Tuning a minibinder against a Kitasatospora helix-turn-helix protein

The target is a sigma factor-like helix-turn-helix DNA-binding protein from Kitasatospora.

Target sequence: MQLYGLMYGRYARARLDDAELGAEAVAWTLGYAEADWDSVLASSEPTAVCWSLLREAVTRRSVPGRRGGDWLHTVLPAPAADAVLLRYRLGFELPDAAHLMGVSEGVVEVELRAALRMLART

Starting minibinder: MSAEEAAIKFLQKFYDEMKELEKEADEEKEEELRKKYIERVKEKLKEAEEEGEEKAVKILKLLLKVVEKYPNAPISTFLIVFALALDELKND

Predicted complex (target, then binder):
């Protein structure tokens, strides 16, 4: 629980390049999930639901076109951008990245293997 | 050493150097290093082509296409692209 909050913070800060906006995104995510916790737990993948909330909170606070913080998400689909960011920018091992995203390691690995070719398209 | 093995060592060395430079957050040094390493990738691609190392040629061409397509990408993104290429070369 507290460990995920720290990991969420690292992700949000990396995407937003702003510690306060990152903290706001995480607080919103955790507060929203807590407010509807029974629904979250009833889902087939509670972690994936929380991850989707975090991604939404971060995206709403993102400034399109900034060269710094969120470049990767402007050029890759969100699942691939998240996988690459967690694995290579933030240094999460494959199991931890998969756990945080609420998907299998295989899903993360597929996204990572395709990322270079996705970037090169067009 | 094959051109493929040489490309792996080159990309690993580059990744390590860029990761250290990223800690300094010096935009002028980052741009100089970026330009230097794009030229070095072109040299490694030529070597791979001359030796017929098709996998290395494919991956280095993809790498160049991406870095030339996004010349204003942040150094952190540049590092990620090189790390992706490095992992592709290491995996069969």
């Amino acid at each position: 629980m507290q460990l995920y909050g720290l990991m969420y913070g690292r992700y949000a800060r990396a995407r937003l390049d702003d510690a306060e906006l990152g903290a706001e995104a995480v607080a919103w995510t955790l507060g929203y999930a807590e407010a509807d916790w029974d629904s979250v737990l009833a889902s087939s993948e509670p972690t994936a639901v929380c991850w989707s909330l975090l991604r939404e909170a971060v995206t709403r606070r993102s400034v399109p076109g900034r060269r710094g913080g969120d470049w990767l998400h402007t050029v890759l689909p969100a699942p691939a951008a998240d996988a690459v960011l967690l694995r290579y920018r933030l240094g999460f091992e494959l199991p931890d990245a998969a756990h945080l995203m609420g998907v299998s390691e295989g899903v993360v690995e597929v996204e990572l293997r395709a990322a270079l070719r996705m970037l090169a398209r067009t | 050493m094959s051109a493929e093995e040489a490309a792996i060592k080159f990309l690993q060395k580059f990744y390590d150097e860029m990761k250290e430079l990223e800690k300094e957050a010096d935009e002028e040094k980052e741009e100089e290093l970026r330009k230097k390493y794009i030229e070095r990738v072109k040299e490694k691609l030529k070597e791979a082509e001359e030796e017929g190392e098709e996998k290395a040629v494919k991956i280095l061409k993809l790498l160049l296409k991406v870095v030339e397509k996004y010349p204003n990408a942040p150094i952190s993104t540049f590092l990620i692209v090189f790390a992706l290429a490095l992992d592709e070369l290491k995996n069969d």

Nothing here is measured in a lab: the structures and all the changes in binding are a model's predictions.

1. The first trial makes the substitution L62S in helix 3 of the binder, where the leucine rests against target L116. The result is a predicted loss, and the starting design remains the incumbent, the best so far and the basis for the next trial. Serine still touches target L116, but a small polar side chain probably covers that hydrophobic residue less well than leucine does.

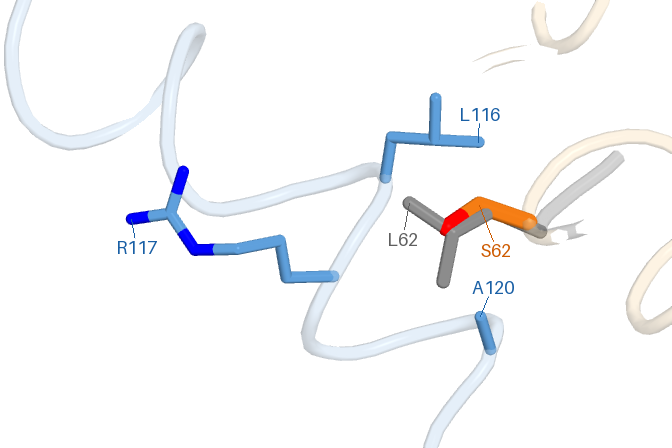
L62S near target L116, R117 and A120, with the old side chain in gray, the new one in orange and target residues in blue. Dashes in these pictures mark polar contacts in a single prediction; a bond that most other predictions lack is treated as absent in the text.

2. L84A shortens a leucine in binder helix 4 that lies against target Y88, A115 and L116. This variant is expected to be a weaker binder and is set aside. Alanine reaches only Y88. Elsewhere, binder K69 gains a hydrogen bond to the backbone of target M118 and a contact with R121, and binder Y70 meets target L119. These additions apparently cannot replace the hydrophobic packing that leucine supplies.

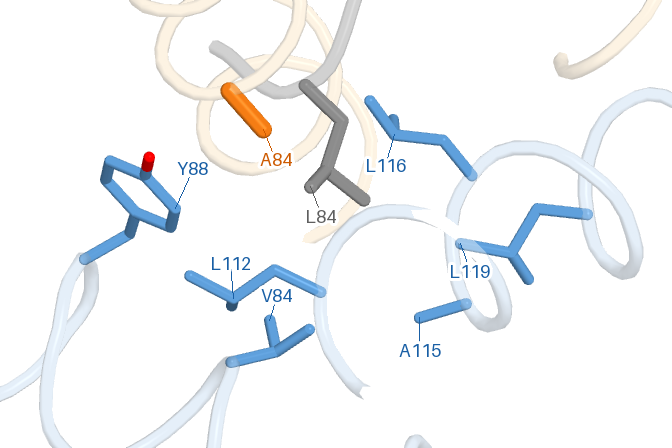
L84A among target residues including Y88, A115 and L116.

3. L84F puts an aromatic ring in place of the same binder leucine, beside target Y88, A115 and L116. The predicted loss is large, so the incumbent stands. The model cannot place this variant on the target with confidence, which leaves no new contacts to interpret. Since phenylalanine is also hydrophobic, its bulk or flat shape is a plausible cause.

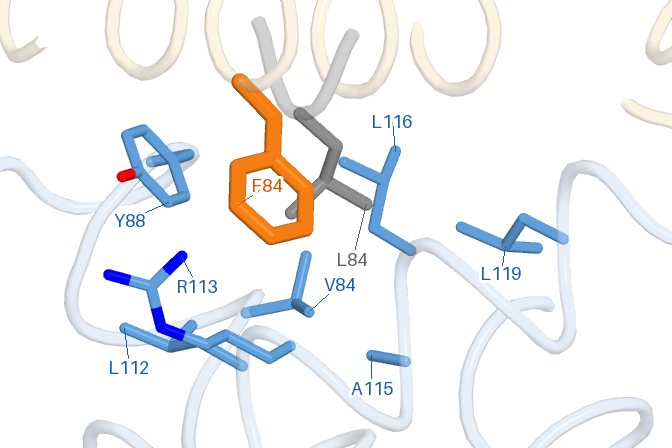
L84F, with target Y88, L112, A115 and L116 nearby.

4. Back in binder helix 3, L62A trims the leucine that touches target L116 to a methyl group. The model expects a weaker binder, and leucine stays. Alanine keeps a contact with L116, as serine does. Because both a polar and a nonpolar small residue fall short, the missing side-chain volume is a likelier explanation than serine's hydroxyl group.

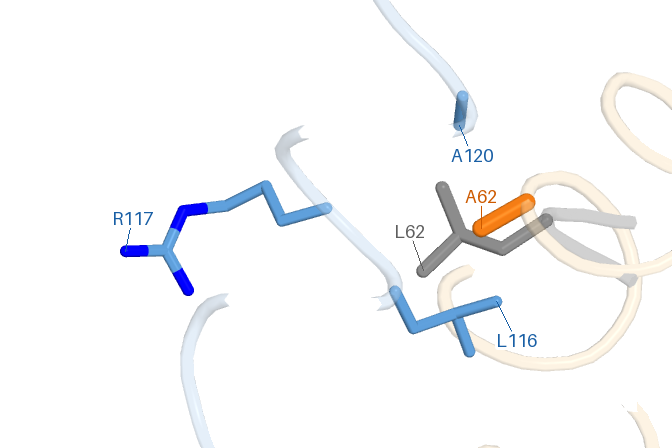
L62A beside target L116, R117 and A120.

5. L84D brings a short acidic side chain to the spot where binder leucine meets target Y88, A115 and L116. A large predicted loss follows, and the substitution is dropped. No reliable bound arrangement emerges, so any explanation rests on general chemistry: taking a carboxylate out of water and setting it among hydrophobic side chains is probably costly.

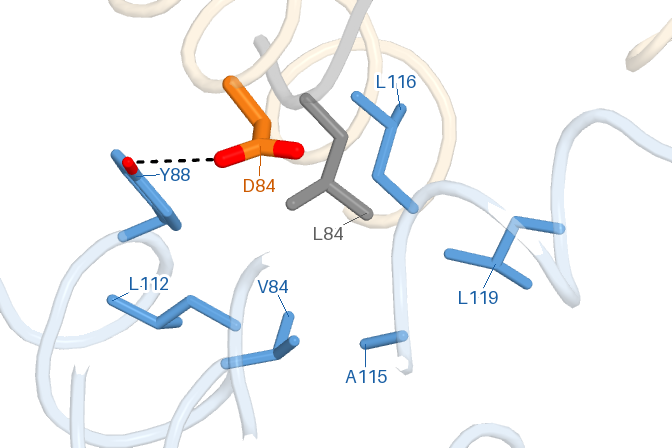
L84D and its target surroundings, including Y88, A115 and L116.

6. Y70R changes the loop between binder helices 3 and 4, where tyrosine leans on target W71 and V75. Predicted binding is essentially unchanged, and the incumbent is kept. Arginine gives up those contacts and forms hydrogen bonds to target T122 and the backbone of L119. Other contacts shift too: binder A73 and P74 lose their packing against target W71, for example, while binder T77 gains a hydrogen bond to it. The new polar interactions seem to roughly offset the lost packing.

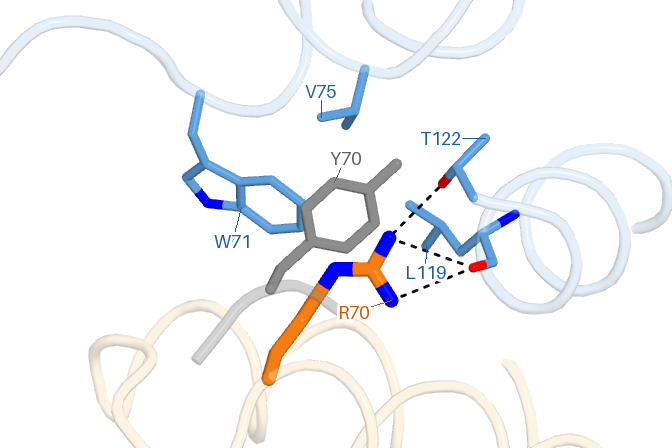
Y70R with target W71, V75, L119 and T122.

7. Y70H replaces that same binder tyrosine, which contacts target W71 and V75, with a smaller ring. This is a predicted gain, and the variant becomes the incumbent. Histidine lets go of V75 but stays against W71, and it makes a hydrogen bond to the backbone of target L119. Its likely advantage is that it combines the ring packing of tyrosine with the backbone bond seen with arginine.

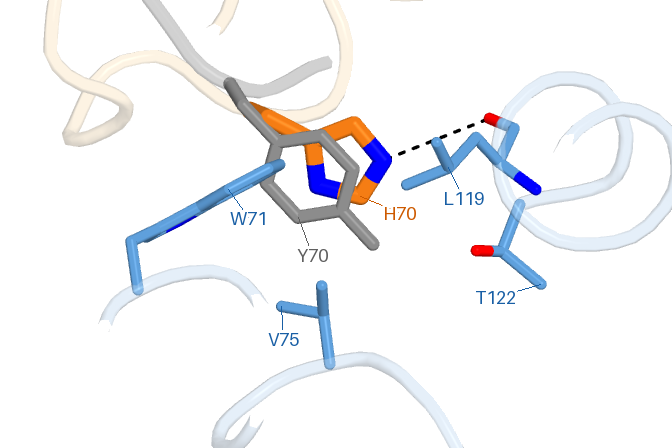
Y70H alongside target W71, V75, L119 and T122.

8. H70W enlarges the ring in the binder loop, replacing the histidine that touches target W71 and bonds to the L119 backbone. The variant is expected to bind more weakly, so histidine is carried forward. Tryptophan spreads across target W71, V75 and L119, and binder K69 gains a hydrogen bond to the backbone of target T122. The bond from position 70 to L119 disappears, however, which suggests that it is worth more here than broader hydrophobic contact.

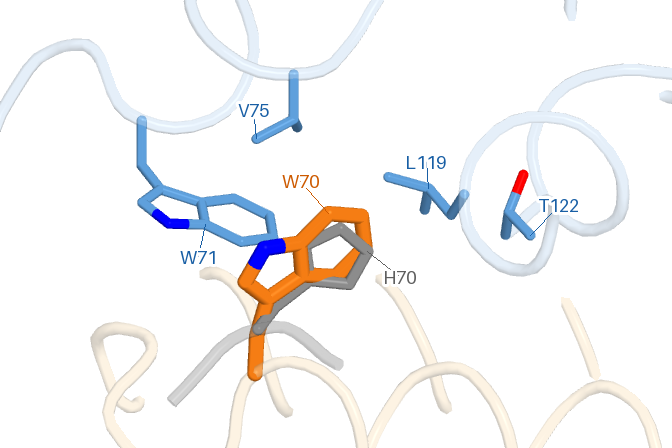
H70W next to target W71, V75, L119 and T122.

9. L84K introduces a positive charge in binder helix 4, where the incumbent's leucine now sits against target Y88, L112 and L116. The outcome is a large predicted loss, and leucine is retained. The modelled complex is too uncertain to yield contacts. Lysine has a long hydrocarbon stem, but its charged tip is presumably a poor match for this largely nonpolar patch.

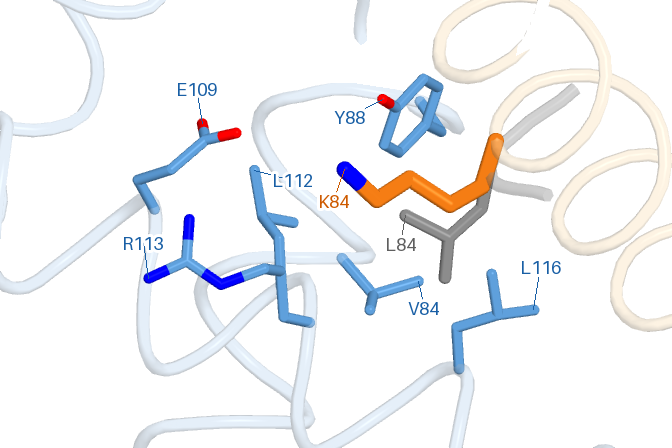
L84K amid target residues including Y88, E109, L112 and L116.

10. V81I adds a methyl group to a valine in binder helix 4 that only grazes target L116 and L119. The prediction is about level with the incumbent, which keeps its valine. Isoleucine does settle against target W71 and L119, so there appears to be room for it. The contacts do not explain why this closer packing brings no clear benefit.

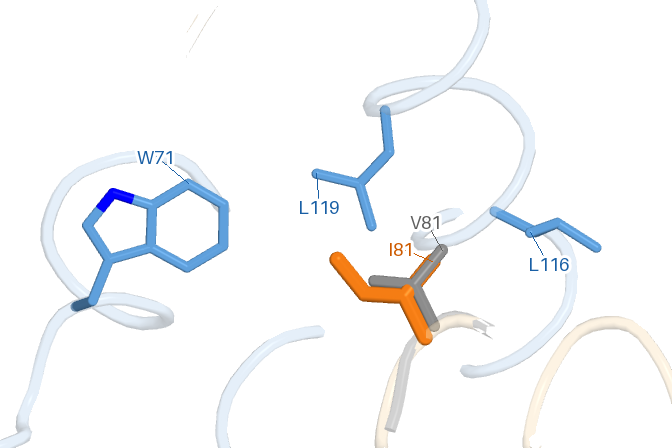
V81I near target W71, L116 and L119.

11. One residue earlier in the binder, I80F replaces an isoleucine that lies against target Y88 and R89. This design is expected to be a much weaker binder and is not kept. Phenylalanine holds on to both neighbours and also reaches target L72 and V84, while binder E27 gains a salt bridge to target R67. Those contacts alone do not account for the result, though the ring may be too bulky to sit comfortably here.

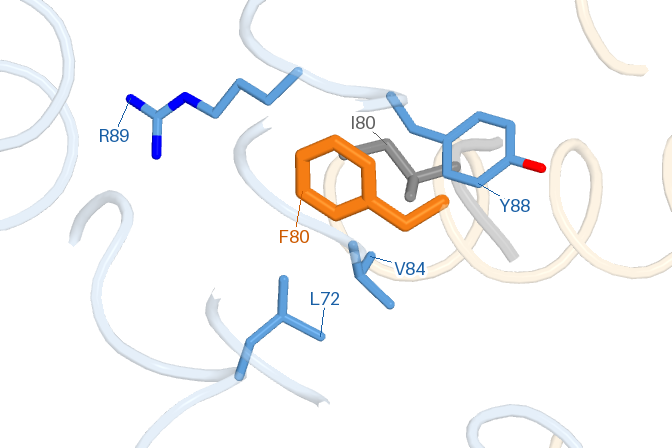
I80F with target L72, V84, Y88 and R89.

12. I80E swaps the same binder isoleucine, next to target Y88 and R89, for an acidic residue. The predicted gain is large, and the new incumbent carries both H70 and E80. Glutamate preserves the packing with Y88 and R89 and adds a salt bridge to R89. Elsewhere, binder T77 picks up target L72, and binder E88 loses a salt bridge to target R113. Glutamate probably suits this site because its carbon stem can still pack while its carboxylate pairs with the arginine's positive charge.

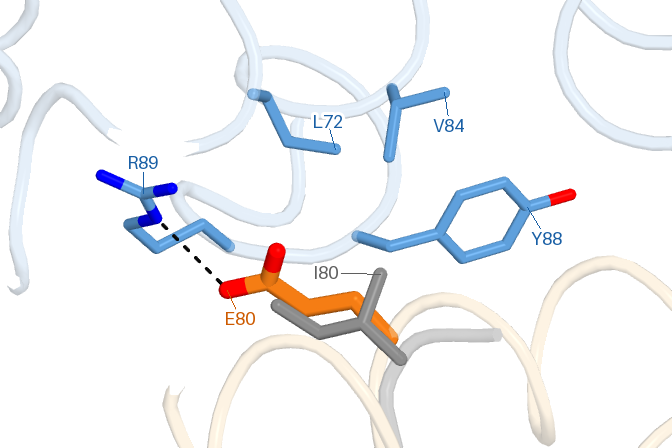
I80E beside target L72, V84, Y88 and R89.

13. L84F is now tried on the binder carrying H70 and E80, whose L84 contacts target Y88, L112 and L116. Once again the predicted loss is large, and the incumbent holds. This time the ring can be placed, against target Y88, L112, R113 and L116. Binder A85 loses its contact with L116, and binder E88 trades packing against R113 for a salt bridge. The larger ring may disturb the close fit of helix 4 around it.

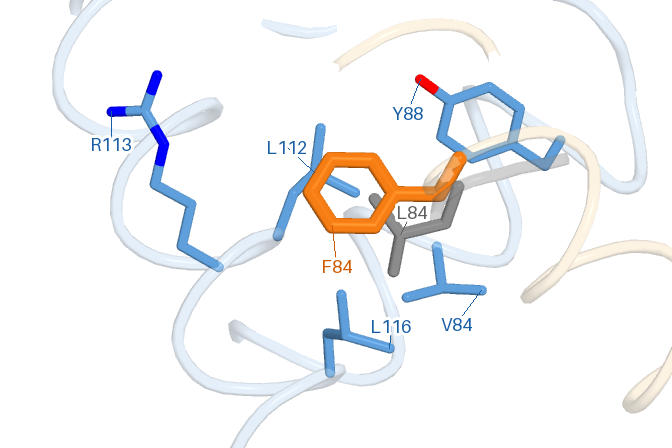
L84F among target V84, Y88, L112, R113 and L116.

14. L84K also returns in this background, replacing the binder leucine that nestles among target Y88, L112 and L116. The model expects a far weaker binder, and the substitution is discarded. As in trial 9, it finds no dependable placement on the target. The salt bridge from binder E80 apparently cannot make up for putting a charge where leucine sits.

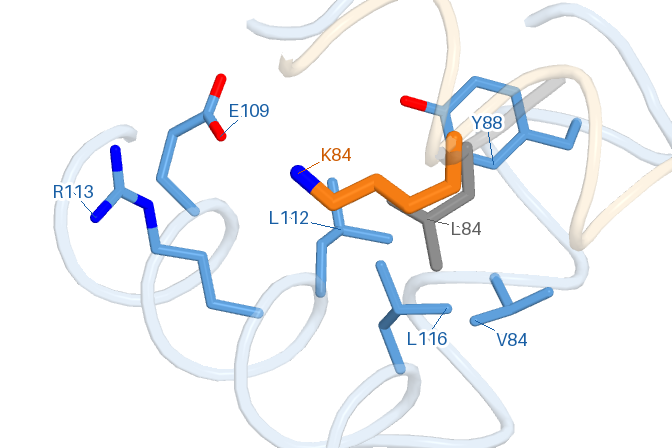
L84K, with target Y88, E109, L112, R113 and L116 around it.

15. E80L puts a hydrophobic residue in place of the binder glutamate that touches target Y88 and forms a salt bridge with R89. This brings a large predicted loss, so glutamate stays. Leucine lies against target V84, Y88 and R89 but cannot pair with a charge. Among other shifts, the salt bridge from binder D87 to target R87 disappears, while one from binder E88 to target R113 returns. With isoleucine, phenylalanine and leucine all well behind glutamate, the negative charge looks like the deciding feature at position 80.

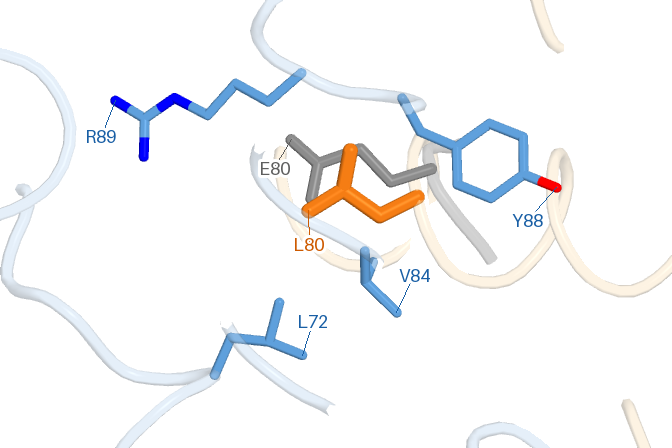
E80L next to target L72, V84, Y88 and R89.

16. L62E places a glutamate in binder helix 3, where the incumbent's leucine touches target L116 and A120. The variant is expected to be a weaker binder, leaving the incumbent in place. Glutamate touches the same residues, so the difference probably lies in its chemistry. Unlike binder E80, it forms no salt bridge, and its nonpolar partners offer nothing to balance the charge.

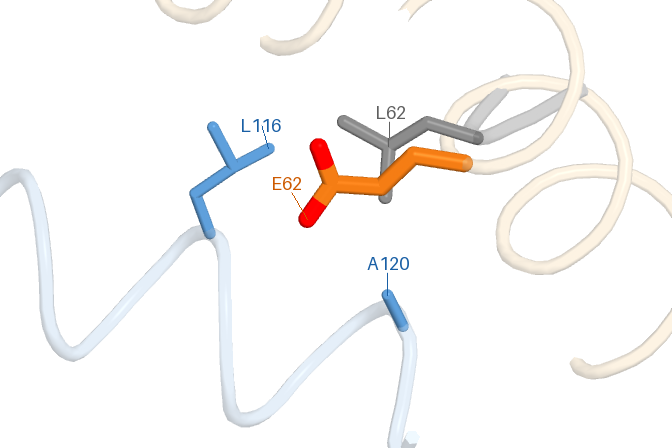
L62E alongside target L116 and A120.

17. L84E tries glutamate in place of the binder leucine lying against target Y88, L112 and L116. The prediction is a large loss, and leucine remains. Glutamate reaches the same target residues, but binder L62 loses its contact with target A120, and binder A85 loses target L116. As with aspartate and lysine, the likely problem is the cost of holding a charged group in hydrophobic surroundings.

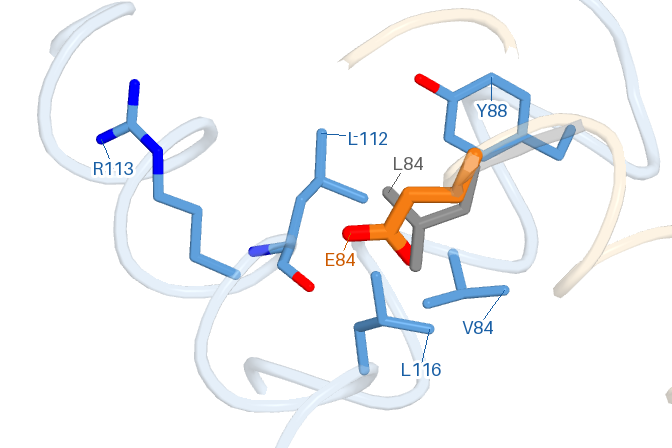
L84E with target V84, Y88, L112, R113 and L116.

18. A85W puts a large aromatic side chain in binder helix 4, where alanine touches target L116. A much weaker binder is predicted, and alanine is kept. Tryptophan covers target L116, L119 and A120, but binder L62 loses L116, and binder V66 loses L119 and A120. The ring seems to take over a surface that helix 3 already covers, displacing the binder's own contacts.

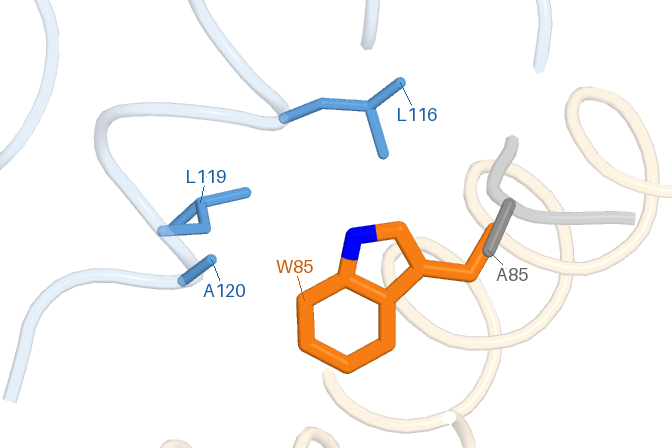
A85W near target L116, L119 and A120.

The best design overall is the incumbent from trial 12, which carries Y70H and I80E. It is expected to be a much stronger binder than the starting design, and its interface is modelled with confidence.

Final sequence: MSAEEAAIKFLQKFYDEMKELEKEADEEKEEELRKKYIERVKEKLKEAEEEGEEKAVKILKLLLKVVEKHPNAPISTFLEVFALALDELKND

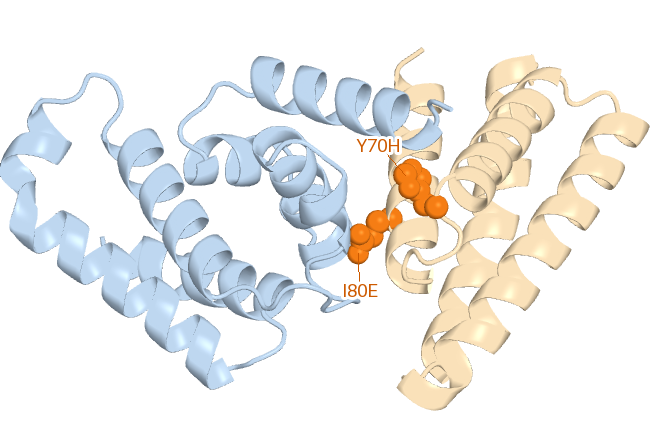
The whole final complex, with the target in pale blue, the binder in pale orange and the side chains introduced by Y70H and I80E as orange spheres.

For this target, the predictions favor a closely fitted hydrophobic centre with well-matched polar groups beside it. Binder helix 4 carries much of the interface. Position 84 wants leucine against target Y88, L112 and L116: alanine gives a predicted loss, and phenylalanine or a charge of either sign gives a large one. Position 80 wants glutamate, which can both pack against target Y88 and pair with R89. Binder D87 adds a salt bridge to target R87 and a hydrogen bond to Y88 in the final model, although no trial tests it directly.

In the binder loop, the predictions favor histidine at position 70, a compact ring that can rest on target W71 while bonding to the backbone of L119. In binder helix 3, they favor leucine at position 62, over target L116 and A120, ahead of smaller or acidic residues. Binder position 85 does far better with alanine than with tryptophan, while position 81 accepts valine or isoleucine about equally.

The changes to avoid are shrinking or charging the binder leucines that face target L116, and putting bulky rings at binder positions 80, 84 or 85. Each of those rings touches more target residues than the side chain it replaces, yet each brings a large predicted loss.